The target is the NADH:ubiquinone oxidoreductase 27 kD subunit from Anaerolineaceae, or one domain of it: MVNDYKTLIESLPGATSLAQRRDGWWMTAPDLDVLEMARKMKEWKARFSTMTGAMISENETAVIYHFCLDCQAYNLKVYTKGNSLPSISNILPAADWIEREIQDLYRVQFKDHPHPERLIRSLQTEPGLFREPGGAAGKSRR

The starting design is a 66-residue minibinder: MSESMKRVKKRLIELAGAEVVIRKASEDSYNLNIEQNGKPILMHVYEKESDDAIVNRVLSTFEVLQ

This is the structural model for those sequences.
């Protein structure tokens, strides 16, 4: 029954229950096996939408994997262990660029990344190193 | 930056008080660097996604990070 992806995702090693939000399904699973998750998403022909990174503490970053299956969003949150996670880029090449970006901004090491170059490491860079906010200028309502 | 990305940026600033920087990533996609209450997120989005889909995903992301 390949169309019951909620149940299949909840059966992944280390998975927890999915909770429905307005935009799709959400899971917080600190011990999710991200490599097996990525292999199954590839097998199911999921669309890899993106990843989100967020610093929790000096030694812990939340990483959210966003997928689409059968027009439903599945958002799977994990946490780094020892500031690292296995890279899923060898399984899902579409993750390559975003994993490198998260590594640069959040000091997450993606183990066995196919392109493991660190472009920038910045211990002096504050979380939230962004360009200026776009909200300073008034804009038309169009 | 496309009209849809301008609308998304405006809505995120208004609804969440967020600081938003948008960079083009490919012909049909963008990277959103969004910060709320000192918590930055990086999210890749496609131009074909609806404004509501992007905004709701960002808002839900901040919600689950609290």
């Amino acid at each position: 029954m390949v169309n019951d992806y909620k149940t299949l995702i909840e059966s992944l090693p280390g998975a927890t229950s999915l909770a429905q939000r307005r935009d799709g399904w959400w899971m917080t699973a600190p011990d999710l096996d991200v490599l097996e998750m990525a292999r199954k998403m590839k097998e199911w022909k999921a669309r890899f939408s993106t990843m989100t990174g967020a610093m929790i503490s000096e030694n812990e970053t939340a990483v959210i994997y966003h997928f689409c299956l059968d027009c439903q969003a599945y958002n799977l949150k994990v946490y780094t262990k020892g500031n690292s996670l296995p890279s899923i880029s060898n399984i899902l090449p579409a993750a390559d660029w975003i994993e490198r970006e998260i590594q640069d901004l959040y000091r997450v090491q993606f183990k066995d990344h196919p392109h493991p170059e660190r472009l920038i490491r910045s211990l002096q860079t504050e979380p939230g190193l962004f360009r200026e906010p776009g909200g300073a200028a008034g804009k038309s309502r169009r | 930056m496309s009209e849809s990305m301008k609308r998304v940026k405006k809505r995120l600033i208004e609804l969440a008080g967020a600081e938003v920087v948008i960079r083009k990533a490919s012909e049909d996609s963008y990277n959103l660097n969004i910060e709320q209450n000192g918590k930055p997120i990086l999210m890749h989005v496609y131009e074909k996604e609806s404004d509501d889909a992007i905004v709701n995903r960002v808002l839900s992301t901040f919600e689950v990070l609290q």

The binder's third strand lies along target Thr50 and Thr52 and reaches a target helix bearing Ile98, Glu101, Leu105 and Tyr106. The binder's second helix covers target Trp26 and a charged loop, Arg21 to Asp23. All structures and binding changes here are computed predictions, not laboratory measurements. Each design is made from and compared with the reference, the best design so far.

Do E35Q and E63K together compromise recognition of the target?

Result: No, predicted recognition is about the same, and the starting design remains the reference. Binder Glu35 has no steady target contact, while Glu63 forms a salt bridge with target Arg21. Lysine should forfeit that pairing, but the variant cannot be placed reliably, so its contacts are unknown.

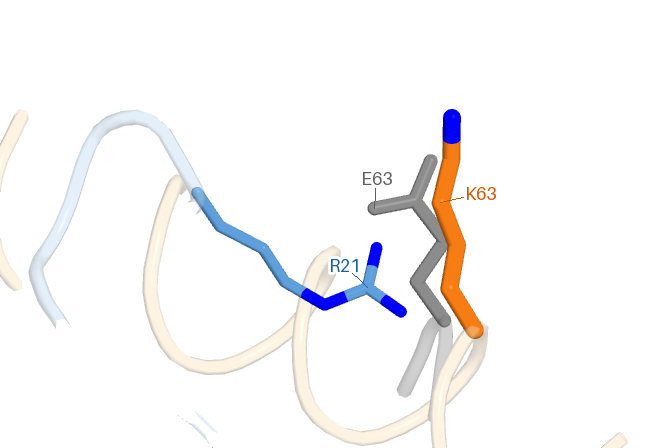
E63K near target Arg21, with the old side chain gray, the new one orange and target residues blue. Each close-up shows one of several predicted models, with close polar atoms joined by dashes; the discussion ignores those that don't recur across predictions.

Does the E19I variant bind the target more tightly than the reference?

Result: No, predicted binding is essentially unchanged. Glu19, on the binder's first strand, has no lasting contact to lose, and the isoleucine variant's position on the target is uncertain.

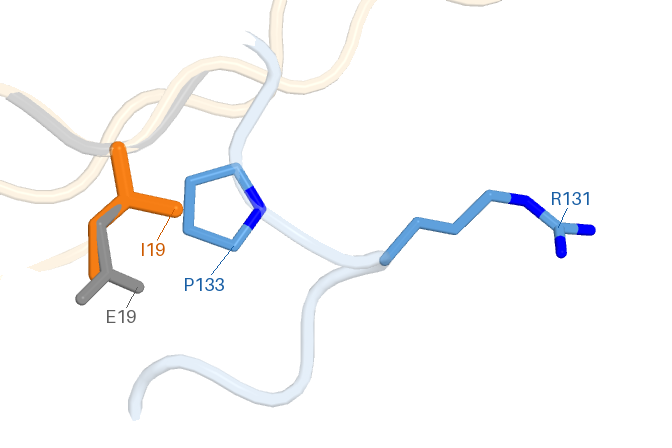
E19I, laid onto the earlier design's pose, with target Arg131 and Pro133.

For binding to the target, is Y46N an upgrade or a downgrade?

Result: Neither; a sideways move in the model. Tyr46, on the binder's third strand, only grazes target Phe48 and Ser49, and asparagine keeps no steady contact. The ring appears to contribute little.

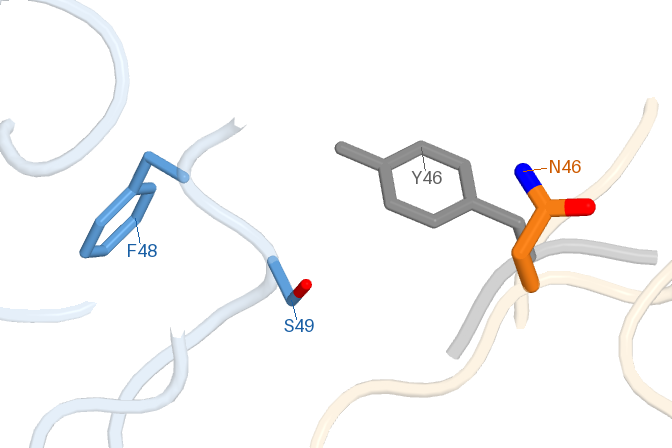
Y46N with target Phe48 and Ser49.

In the computational model, does S60D tighten or loosen the complex?

Result: It tightens the modelled complex, and this design becomes the reference. Ser60, on the binder's second helix, hydrogen-bonds to target Asp23 and rests against Trp26. Aspartate instead forms a salt bridge with target Arg22, hydrogen-bonds to Trp26 and the backbone of Arg22 and Asp23, and nestles against Arg21, Arg22 and Trp26. Binder Arg57 also gains a salt bridge with target Asp23. A carboxylate probably suits this spot because hydrogen-bond donors and positive charge surround it.

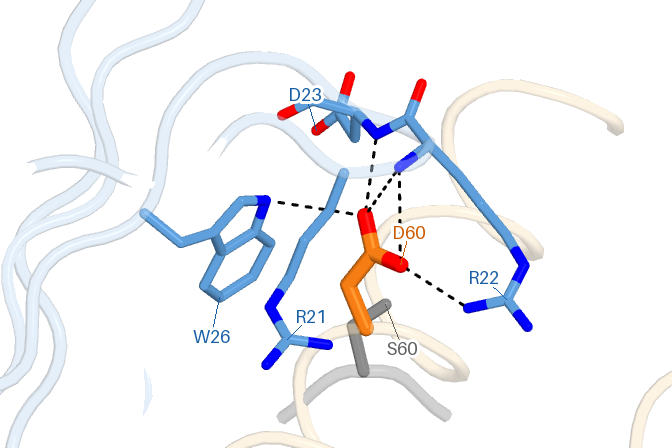
S60D with target Arg21, Arg22, Asp23 and Trp26.

Does R23L improve binding, or is it a liability?

Result: Neither; it is predicted to be neutral. Binder Arg23, on the first strand, only brushes target Glu101 in this reference, and leucine finds no steady partner in exchange.

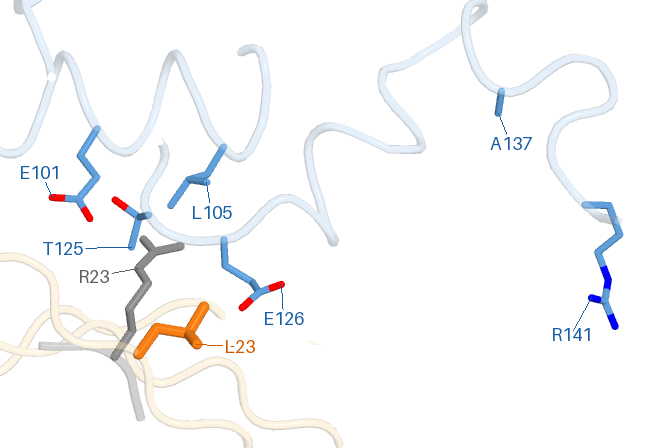
R23L with target residues including Glu101 and Leu105.

Does E63Q compromise recognition of the target?

Result: No, computed recognition is essentially unaffected. Binder Glu63 forms salt bridges with target Arg21 and Arg22, whereas glutamine hydrogen-bonds to Arg21. Together with the earlier lysine variant, this suggests that negative charge is dispensable here.

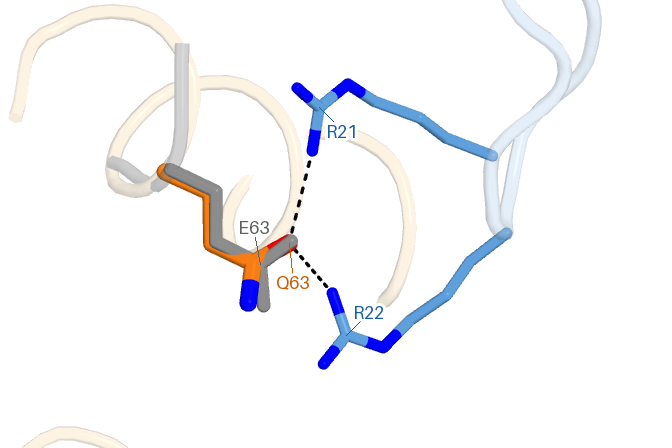
E63Q beside target Arg21 and Arg22.

Does the T61W variant bind more tightly than the reference?

Result: No; predicted binding is weaker. Thr61, on the binder's second helix, lightly touches target Trp26, Thr52 and Ile64. The tryptophan variant has no dependable placement, but a plausible inference is that its large ring does not fit between the helix and the target's strands.

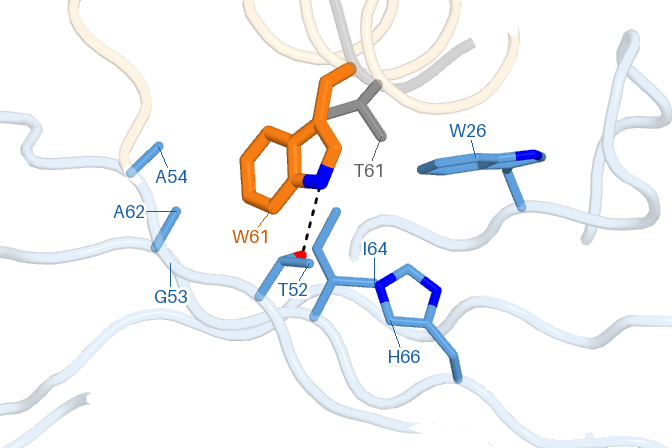
T61W with target residues including Trp26, Thr52 and Ile64.

Is the design combining A53G and N56V an upgrade or a downgrade?

Result: A predicted downgrade. Binder Ala53 skims target Asp23, and Asn56 leans on target Arg22; the variant's contacts are uncertain. Glycine and valine both tend to destabilize helices, so the second helix may suffer, though neither mutation can be blamed alone.

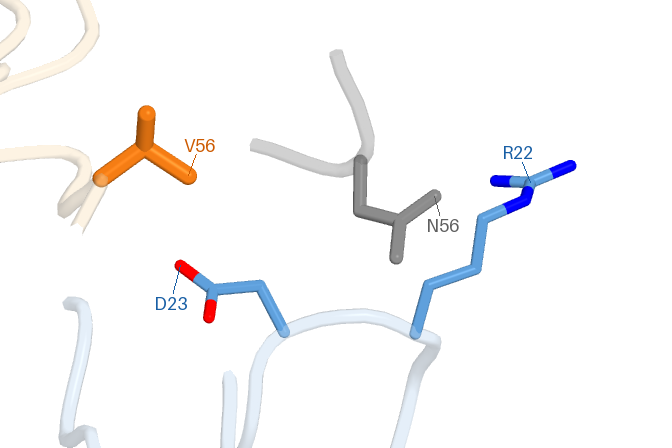
N56V, laid onto the earlier design's pose, with target Arg22 and Asp23.

Does A25V tighten or loosen the modelled complex?

Result: It tightens the modelled complex and joins S60D in the reference. Ala25, on the binder's first strand, makes no steady contact, while valine reaches target Trp97. The added nonpolar surface against an aromatic ring probably accounts for the gain.

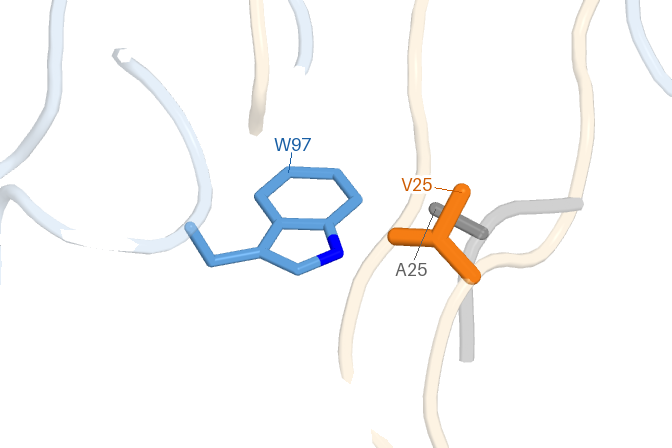
A25V beside target Trp97.

Do N31Y, I41W and D60L together improve binding, or are they a liability?

Result: They are a large predicted liability. In the reference, binder Asn31 sits against target Trp97, Ile41 against target Ala54, and Asp60 hydrogen-bonds to the target's loop backbone and Trp26. The variant has no trustworthy pose. Leucine cannot supply those side-chain hydrogen bonds, although either new aromatic residue could also contribute to the loss.

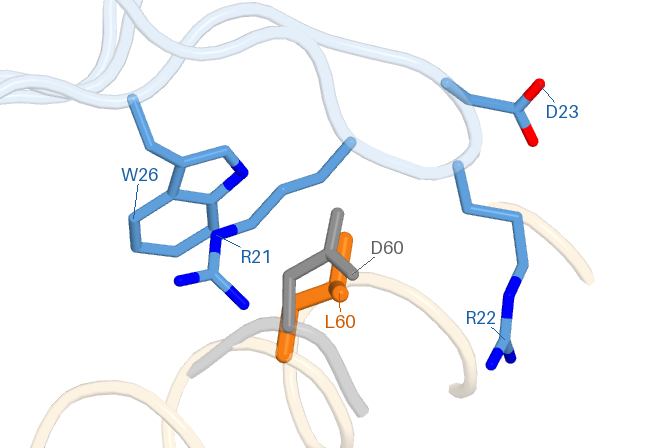
D60L with target Arg21, Arg22, Asp23 and Trp26.

Do N31L, R57K and D60H together compromise recognition?

Result: Yes, predicted recognition is severely compromised. Besides Asn31 and Asp60, this design replaces binder Arg57, which lies against target Trp26 and His66 and forms a salt bridge with Asp23. The new contacts cannot be assigned. Losing the Asp60 carboxylate is a likely cause, but both designs that remove it also change Asn31, so its role is not isolated.

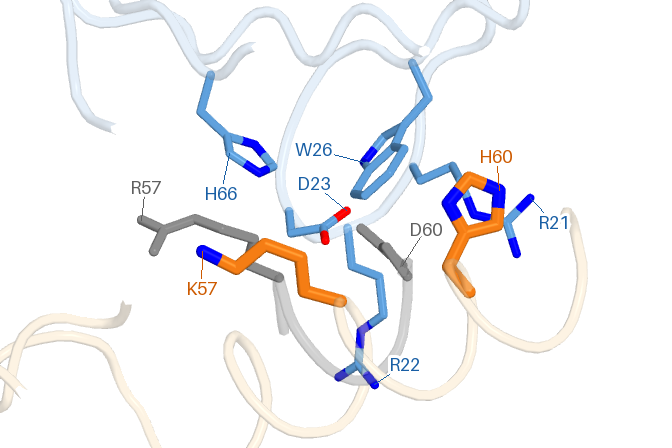
D60H and R57K with target Arg21, Arg22, Asp23, Trp26 and His66.

Does the M43S variant bind more tightly than the reference?

Result: No, computed binding is essentially unchanged, and the reference keeps Met43. Both side chains at this third-strand position only graze target Met51 and Thr52. Binder Asn33 loses contact with target Phe130, and Arg57 loses its salt bridge to target Asp23, at no evident cost.

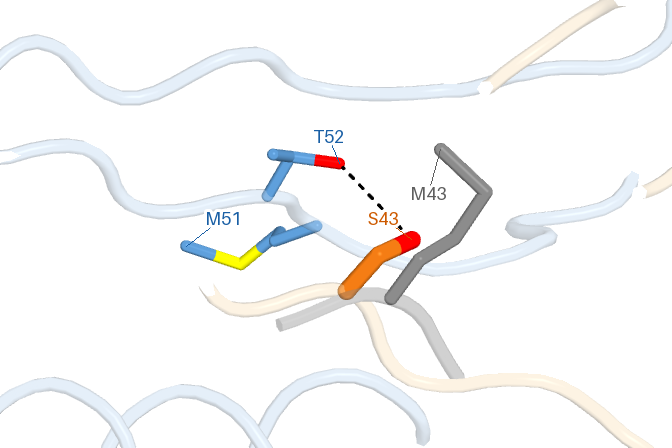
M43S beside target Met51 and Thr52.

For binding to the target, is N56W an upgrade or a downgrade?

Result: A downgrade in the model. Tryptophan rests on target Arg22, as asparagine does. Binder Asn33 loses contact with target Phe130, but that also happens in the neutral M43S design, so the contacts do not explain the decline.

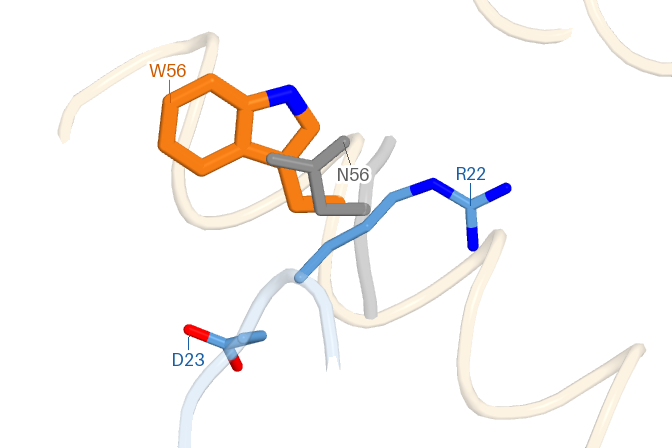
N56W with target Arg22 and Asp23.

In the computational model, do L42M and V58L together tighten or loosen the complex?

Result: They greatly tighten the modelled complex, and both enter the reference. Like leucine, binder Met42 pairs its backbone with target Gly53, makes a backbone hydrogen bond to Tyr106 and touches Leu105, though contact with Glu101 lapses. Neither valine nor leucine at binder position 58 steadily touches the target.

Elsewhere, binder Pro40 gains a backbone-to-backbone hydrogen bond with target Met55, and Lys39 settles against target Met55 and Ile56, while Asn33 leaves target Phe130. Longer strand pairing may explain the gain, perhaps helped by altered packing within the binder, but the two mutations' shares cannot be separated.

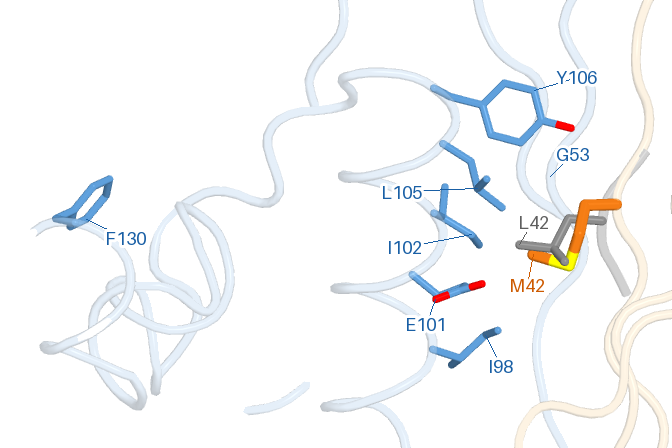
L42M with target residues including Gly53, Glu101, Leu105 and Tyr106.

Do S4K, K39I and M43S together improve binding, or are they a liability?

Result: They improve predicted binding, and all three are carried forward. Position 4, on the binder's first helix, has no steady contact before or after. Ile39 only brushes target Ala54, Met55 and Ile56, giving up lysine's closer packing and its hydrogen bond to the Ile56 backbone. Ser43 keeps methionine's contact with target Thr52 and adds a hydrogen bond to it.

Nearby, binder Met42 gains contact with target Glu101, and a backbone bond to target Tyr106 shifts from Pro40 to Ile41. Binder His44 trades its side-chain contacts with target Thr50 for a backbone bond. The strand may sit better, but M43S alone was neutral in an earlier reference, so no single mutation earns the credit.

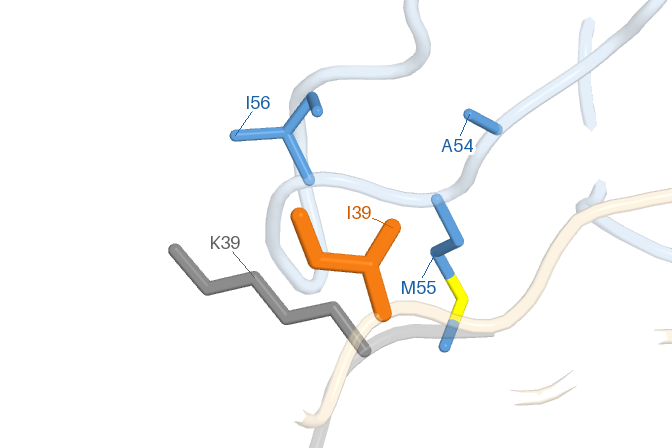
K39I with target Ala54, Met55 and Ile56.

Does M42W compromise recognition of the target?

Result: No, predicted recognition is about the same, and Met42 stays. Tryptophan keeps methionine's contacts and also reaches target Ile98 and Ile102, while binder Pro40 regains its backbone bond to target Tyr106. This largely nonpolar patch seems to accept extra bulk without rewarding it.

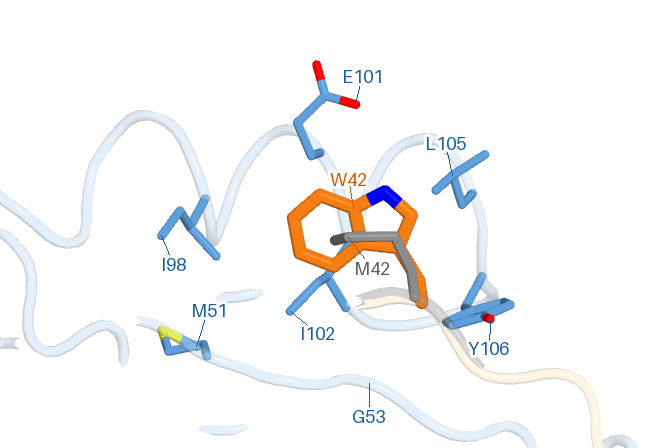
M42W with target residues including Ile98, Glu101, Ile102, Leu105 and Tyr106.

Does the N56E variant bind more tightly than the reference?

Result: No, modelled binding is essentially unchanged. Glutamate, like asparagine, lies against target Arg22 without forming a salt bridge, which may be why the added charge brings no benefit.

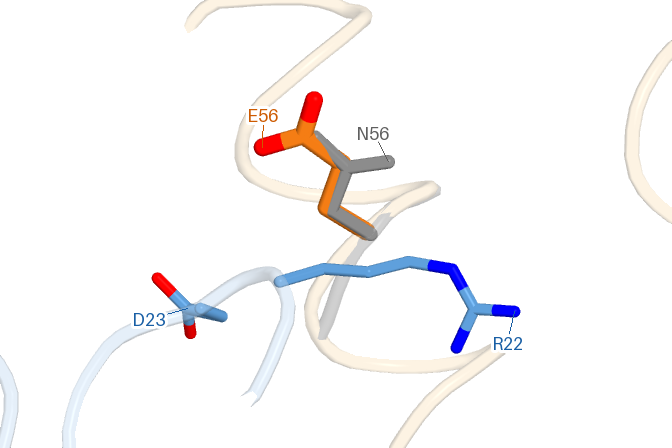
N56E beside target Arg22 and Asp23.

For binding to the target, is V64W an upgrade or a downgrade?

Result: A predicted downgrade. Val64, on the binder's second helix, sits against target Arg21 and Trp26, with a backbone hydrogen bond to Lys77. Tryptophan keeps these, adds packing with target Ala19, Met27 and Lys77, and hydrogen-bonds to Thr28 and the Met27 backbone. Binder Tyr46 gains a bond to the backbone of target Ser49, while His44 loses contact with target Ile98. The bulk may shift the binder unfavorably, but the contacts alone do not explain the loss.

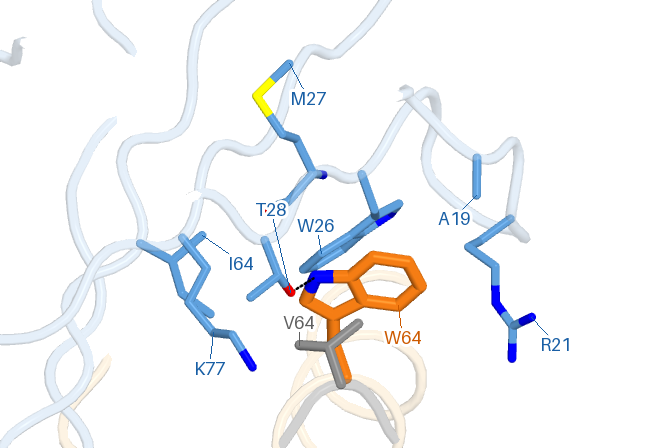
V64W with target residues including Arg21, Trp26, Met27, Thr28 and Lys77.

The best design overall carries S4K, A25V, K39I, L42M, M43S, V58L and S60D, and is predicted to bind far better than the start: MSEKMKRVKKRLIELAGAEVVIRKVSEDSYNLNIEQNGIPIMSHVYEKESDDAIVNRLLDTFEVLQ

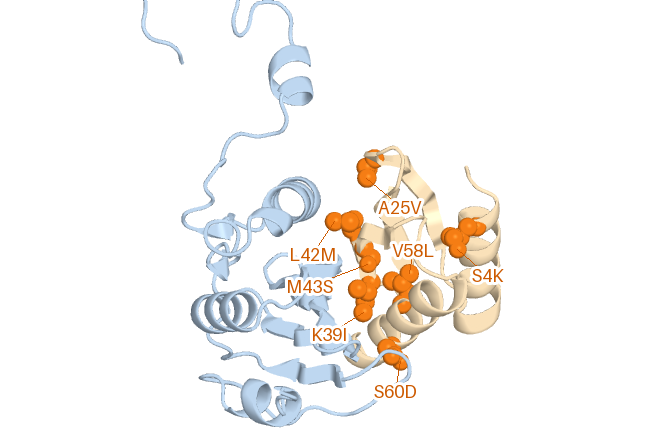
The final complex, with the target pale blue, the binder pale orange and side chains that differ from the start as orange spheres.

The predictions favor a binder that holds this target with a strand and a helix. Binder positions 40 to 44 supply backbone hydrogen bonds to target Met55, Gly53, Thr50 and Tyr106. Position 42 suits a nonpolar side chain facing the target helix: methionine, introduced together with Leu58, does well, and tryptophan does no better. Serine at 43 can hydrogen-bond to target Thr52, though it is favored only in combination. Valine is preferred to alanine at binder position 25, although its contact with target Trp97 is not evident in the final complex.

On the binder's helix, the clearest preference is aspartate at 60, facing the target's Arg21 to Asp23 loop and Trp26. Binder Arg57 and a compact nonpolar Val64 flank it against that same ring. Binder Glu63 and Arg23 form salt bridges in the final complex, but neither charge appears necessary in the earlier designs that remove it. The predictions favor keeping position 56 polar, and avoiding tryptophan at 56, 61 and 64, the pairing of Gly53 with Val56, and combinations that remove Asp60.